Our target was large ribosomal subunit protein uL22: MTKLDTTAEVKAIARYVRMSPLKVRRVLDQIRGRSYREALIILEFMPYKACEPVLKVLRSAVANAEHNEGLEPADLVVSQAFADGGPSLRRFRPRAQGRAYQIRKPTCHITVAVAPALADN

Our starting binder was a nanobody, numbered sequentially along its chain: QLQLVESGGGLVQAGGSLRLSCTASGSSDYMGWFRQGPGKEREFVAYIRTKDGSTYYADSVKGRFTISRDNAKNTLYLQMNSLKSEDTAVYYCAAAYMDNDDVVKVWGKGTRVTVSS

Co-folded model of the target and the binder:
């Protein structure tokens, strides 16, 4: 892997995303370790609904890096990409004949961090 | 603008094999295959990273289809084995690259694959 300046690492988090962490992790695995530019391309090709919230978090991390640290987006690499499980949301579905049943909708918290590549020593 | 020309489609019996080709007029960062079956939305099949040849497949084709690329010819291939009737679709070649800050994705015109029972 390319060496990264972890002292310049910048992250963004999306909390309580209404999506299974497993479905999100499939997308995150494809972008981890890729440059920002390649991650954008990968997210365009993958057909999963999880690409939308992942893209938003990635763009936020890059915007934070550019705004707060003066880093160039073209130099950034995805240094961390993971999802934590969140609370499940409870939903009730009415049934014919009057009885409701409970379904659980998973949530997760998505973290994407970016860092610039270190110059070769 | 990058142009993509697919070939290799045709009629094949279930369980058979077919190889699709896609010739690109220039370079791109990623190339891939998508397909659209009758009455269905266009769906992802596979992509390949031009730089190192790493690949990713949709679950529905994993183990049966193989994507590959000849860098010298700018040609993308899709080897389709153990074909099933649900593989019947128009297959589209796609390529993607970054132009400034925008992802540009280009499509071919498609090649028809029909899998008969």
């Amino acid at each position: 892997m390319t060496k990264l300046d972890t002292t310049a690492e910048v992250k963004a988090i999306a909390r309580y995303v209404r999506m299974s962490p497993l479905k999100v992790r499939r997308v995150l695995d494809q972008i981890r370790g890729r440059s920002y530019r390649e991650a954008l391309i990968i997210l365009e090709f993958m057909p999963y609904k999880a690409c939308e919230p992942v893209l938003k978090v990635l763009r936020s991390a890059v915007a934070n890096a550019e705004h707060n640290e003066g880093l160039e987006p073209a130099d950034l690499v995805v240094s961390q990409a993971f999802a934590d499980g969140g609370p499940s949301l409870r939903r009730f579905r009415p049934r014919a004949q009057g009885r409701a049943y409970q379904i659980r909708k998973p949530t997760c918290h998505i973290t994407v961090a970016v860092a610039p590549a270190l110059a070769d020593n | 603008q990058l142009q993509l020309v697919e070939s290799g489609g045709g009629l094949v019996q279930a369980g058979g094999s077919l190889r699709l080709s896609c010739t690109a007029s220039g370079s791109s960062d990623y190339m891939g295959w998508f397909r659209q079956g009758p009455g269905k939305e266009r769906e992802f099949v596979a992509y390949i990273r031009t730089k190192d040849g790493s690949t990713y497949y949709a679950d529905s084709v994993k183990g049966r289809f193989t994507i590959s690329r000849d860098n010298a010819k700018n040609t993308l291939y899709l080897q389709m084995n153990s074909l099933k009737s649900e593989d019947t679709a128009v297959y589209y070649c796609a390529a993607a690259y970054m132009d400034n800050d925008d992802v540009v994705k280009v499509w071919g015109k498609g090649t028809r694959v029909t899998v008969s029972s």

The site was largely helical. Target residues L40, I41, I42 and F45 formed a hydrophobic patch among the polar R26, Q30, R37, E38 and E44, while loops supplied R34, M46, P47 and Y48. Nobody measured binding here; every structure and outcome was computed.

## Candidate 1

We began with D29Y, which left predicted affinity about the same. Aspartate and tyrosine both rested against target I41, so the ring found no new partner. The starting design remained the current lead.

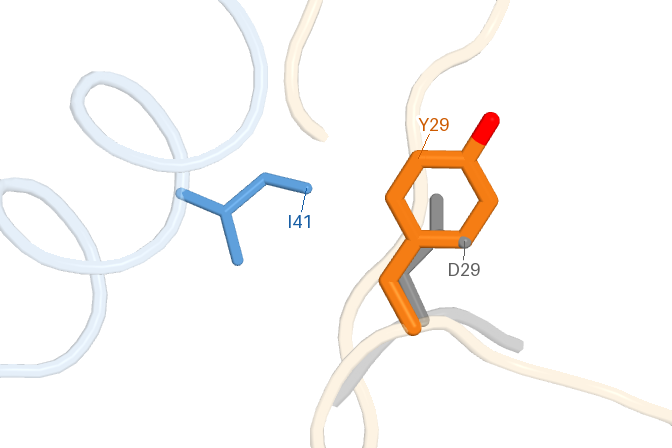
D29Y beside target I41, with the old side chain gray, the new one orange and the target's residues blue. In every panel, a dashed line is a polar contact in that particular model; the text follows the consensus of the predictions, so the two can differ.

## Candidate 2

With A94Y, predicted affinity was essentially unchanged. Tyrosine met target F45 as alanine had, while binder F34 lost its contact there, perhaps an even trade. The mutation was not kept.

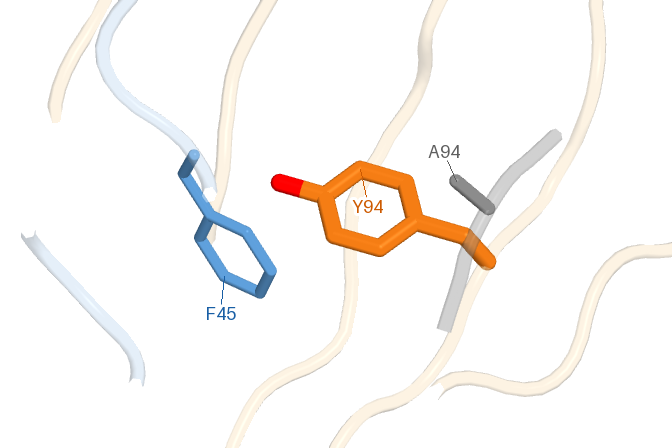
A94Y beside target F45.

## Candidate 3

Y56W, A96W and V103L together lowered predicted affinity. Previously, binder Y56 had lain against target Q30 and M46, A96 against target F45, and V103 against target L40, I41 and E44. The mutant could not be placed reliably, so crowding by the larger side chains was only a guess.

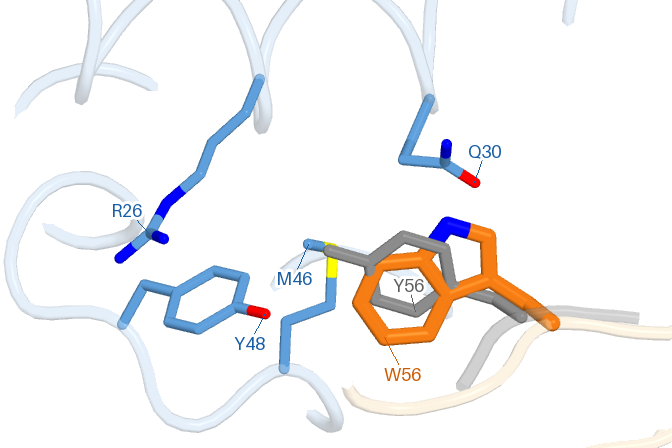
Y56W with target R26, Q30, M46 and Y48.

## Candidate 4

Y30K, N100W and V103M made little difference to predicted affinity and were not kept. The binder did sit differently, however. Its residue 30 exchanged packing against target E38, I41 and I42 for a salt bridge to E44. Binder residue 100 lost its backbone hydrogen bond to target R37, and M103 only grazed target E44.

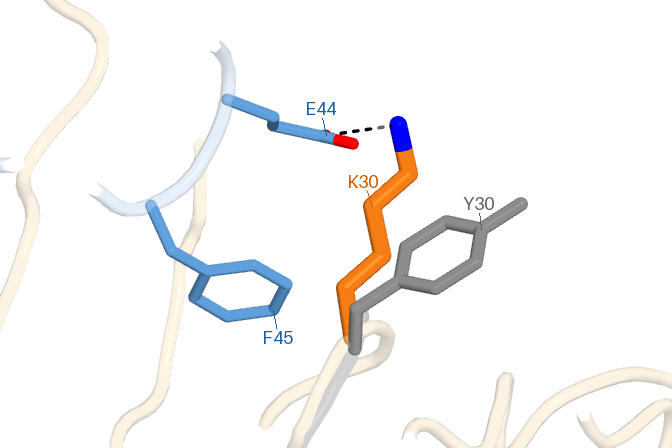
Y30K with target E44 and F45, the old binder laid onto the new pose.

## Candidate 5

R49N raised predicted affinity and became the current lead. The arginine had formed a salt bridge with target E38, but it also pressed against target R34, another positive charge. Neutral asparagine hydrogen-bonded to E38 instead, while R34 gained a salt bridge from binder D52 and a hydrogen bond from binder S54. Removing the repulsion probably freed R34 for these better partners.

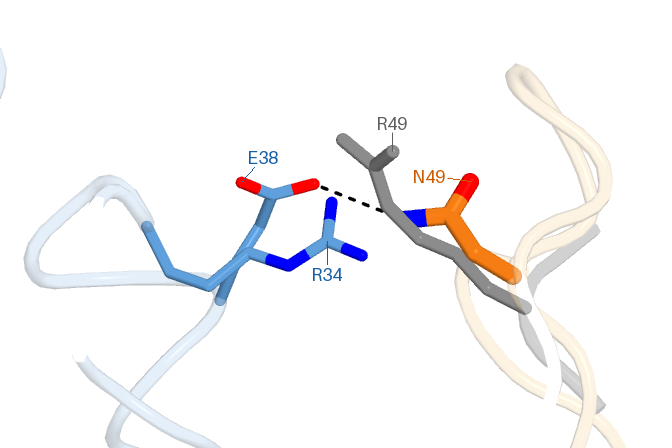
R49N with target R34 and E38.

## Candidate 6

Predicted affinity was far lower with D52Q, Y97W and K105Y, and no dependable pose emerged. Binder Y97 had only brushed target I41, but D52 and K105 had formed salt bridges with target R34 and E44, respectively. Losing those charges plausibly hurt, though no mutation was tested alone.

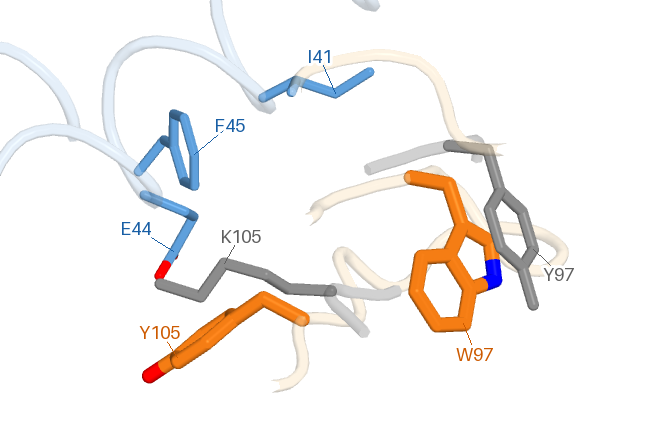
K105Y and Y97W with target I41, E44 and F45.

## Candidate 7

A96Q on its own sharply lowered predicted affinity. Alanine had sat against target F45; with glutamine, the binder's placement became uncertain. A longer, polar side chain probably fitted poorly beside that hydrophobic ring.

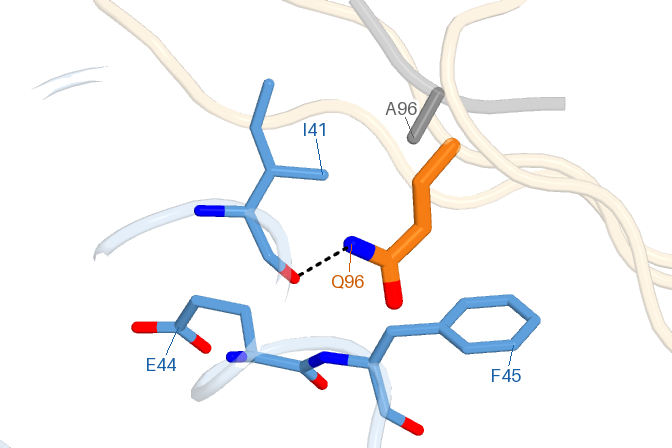
A96Q with target I41, E44 and F45.

## Candidate 8

Next came Y47D, and predicted affinity was much lower, with no trustworthy pose. Tyrosine had done double duty, hydrogen-bonding to target Q30 while covering target I42 and F45. Aspartate likely offered too little reach and put a charge against a nonpolar surface.

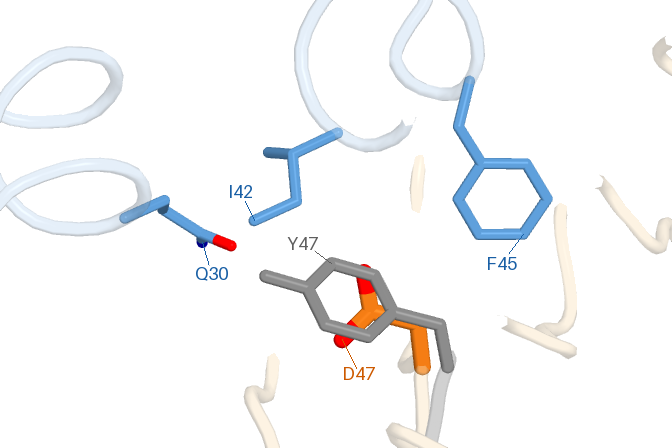
Y47D with target Q30, I42 and F45.

## Candidate 9

Combining A96V, M98Y and N100D gave far lower predicted affinity. In the current lead, A96 touched target F45, M98 lay along target R37 and I41, and N100 made a backbone hydrogen bond to target R37. Without a reliable pose for the mutant, the contacts could not identify a culprit.

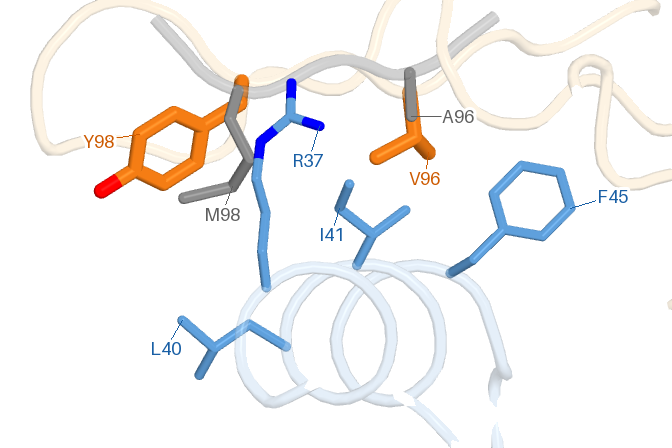
M98Y and A96V with target R37, L40, I41 and F45.

## Candidate 10

Y30F, Y47R and K105R left predicted affinity far lower. Yet much survived: binder F30 still met target E38, I41 and I42, though no longer F45; binder R47 kept the tyrosine's partners; and R105 retained the salt bridge to target E44. Binder N100 lost its bond to target R37, while Y56 gained one to target Y48. These shifts hardly explained so large a drop, although placing a charge against target I42 and F45 may have been costly.

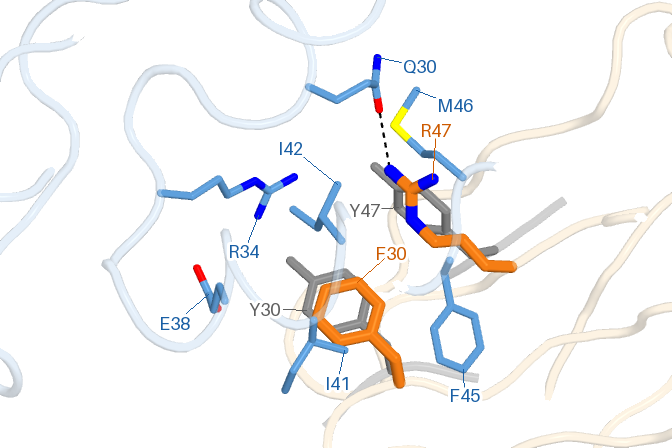
Y30F and Y47R with target Q30, R34, E38, I41, I42, F45 and M46.

## Candidate 11

With D29Y, M98F and V103L, predicted affinity was higher, and all three joined R49N in the current lead. Phenylalanine kept methionine's contacts with target R37 and I41 and also reached L40. Binder Y29 had no stable partner, and L103 packed only against target I41. Elsewhere, binder Y30 and Y56 gained hydrogen bonds to target E38 and Y48, respectively. This candidate alone could not apportion the credit.

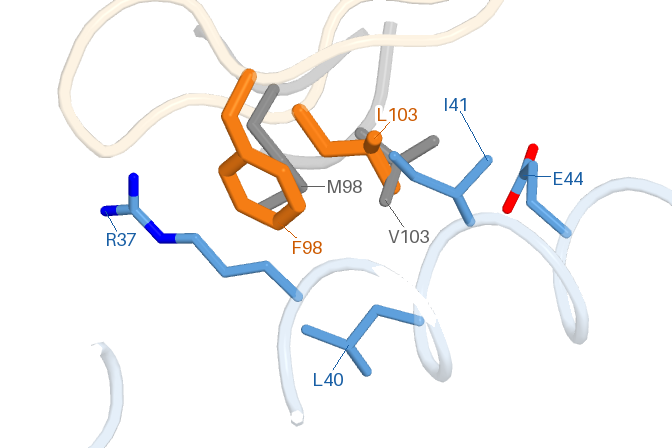
M98F and V103L with target R37, L40, I41 and E44.

## Candidate 12

The single reversion F98M lowered predicted affinity, showing that phenylalanine itself contributed. Methionine reached the same target residues, R37, L40 and I41, but binder A96 lost touch with I41. The broad, rigid ring probably supported this hydrophobic patch better than a flexible chain, and F98 stayed.

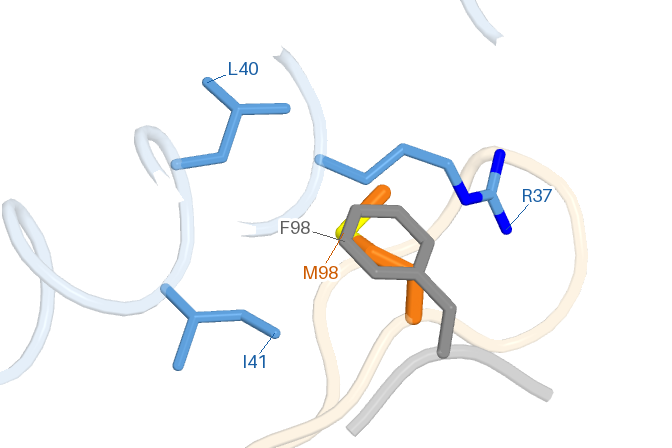
F98M with target R37, L40 and I41.

## Candidate 13

Y29H, A96V and N100D produced higher predicted affinity and were carried into the current lead. Histidine picked up a contact with target E38. Valine added target E44 to alanine's I41 and F45, and D100 preserved the backbone hydrogen bond to target R37, though binder L103 loosened from target I41.

Valine may have filled spare room, and aspartate may have suited the nearby arginine. Both had appeared in candidate 9, suggesting that the trouble there came from M98Y or the different surrounding sequence.

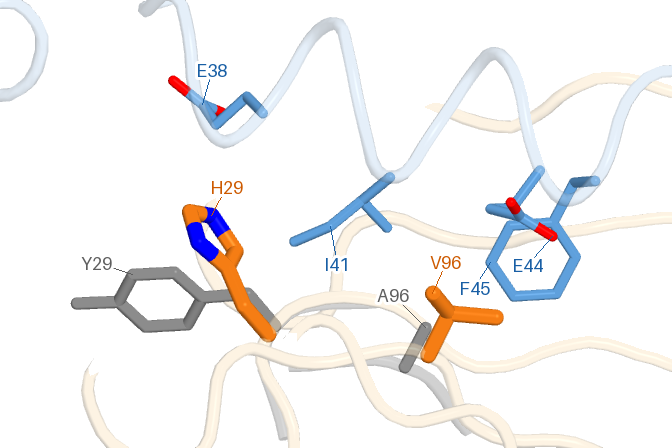
A96V and Y29H with target E38, I41, E44 and F45.

## Candidate 14

F98D sent predicted affinity far lower, leaving no convincing pose. The ring had covered target R37, L40 and I41. Although aspartate can pair with arginine, this position apparently needed nonpolar bulk more than an opposite charge.

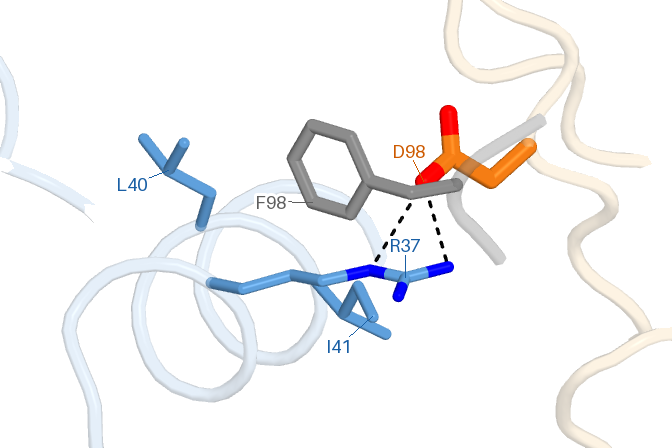
F98D with target R37, L40 and I41.

## Candidate 15

For Y97T, F98Y and L103I, predicted affinity came out much lower. Binder residue 97 still skimmed target I41, Y98 kept phenylalanine's partners, and I103 sat more firmly against target L40 and E44. Binder Y56 lost its hydrogen bond to target Y48, but other contacts appeared, leaving no clear explanation. Both candidates carrying Y98 fared badly, hinting at an unwelcome hydroxyl, though neither isolated it.

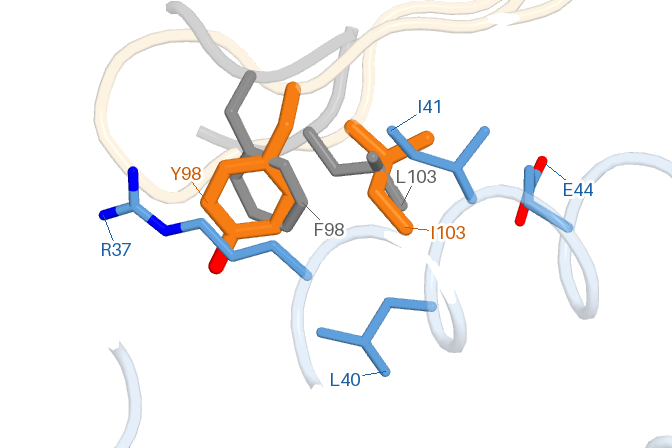
F98Y and L103I with target R37, L40, I41 and E44.

## Candidate 16

Restoring starting residues through N49R, V96A and F98M made predicted affinity far lower. Arginine regained its salt bridge to target E38 but again approached the positive target R34. Alanine kept only target F45, and methionine no longer reached target L40. Renewed repulsion and thinner packing probably combined.

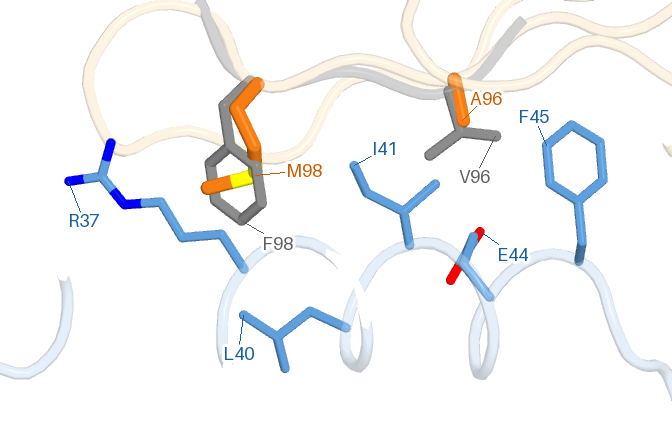
F98M and V96A with target R37, L40, I41, E44 and F45.

The best design overall was candidate 13, with far higher predicted affinity than the start and a confidently modelled interface. It carried D29H, R49N, A96V, M98F, N100D and V103L: QLQLVESGGGLVQAGGSLRLSCTASGSSHYMGWFRQGPGKEREFVAYINTKDGSTYYADSVKGRFTISRDNAKNTLYLQMNSLKSEDTAVYYCAAVYFDDDDLVKVWGKGTRVTVSS

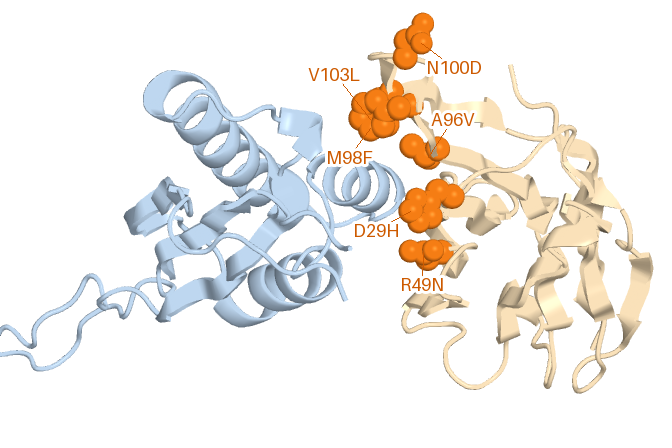
The final complex, with the target pale blue, the binder pale orange and side chains that differ from the start as orange spheres.

So what did this target want? The predictions favored hydrophobic cover over target L40, I41, I42 and F45, supplied chiefly by binder Y30 and Y47, a compact nonpolar residue at 96, and phenylalanine at 98. Around that core, they favored a neutral residue at binder 49 and complementary charges: binder D52, D59, D101 and K105 paired with target R34, R26, R37 and E44, respectively. Binder Y30, Y47 and Y56 added hydrogen bonds to target E38, Q30 and Y48.

The predictions disfavored arginine at binder 49, glutamine at 96, and aspartate in place of the rings at 47 or 98. Less certainly, since these came only in combinations, they argued against tyrosine at 98 and against removing the charges at 52 and 105.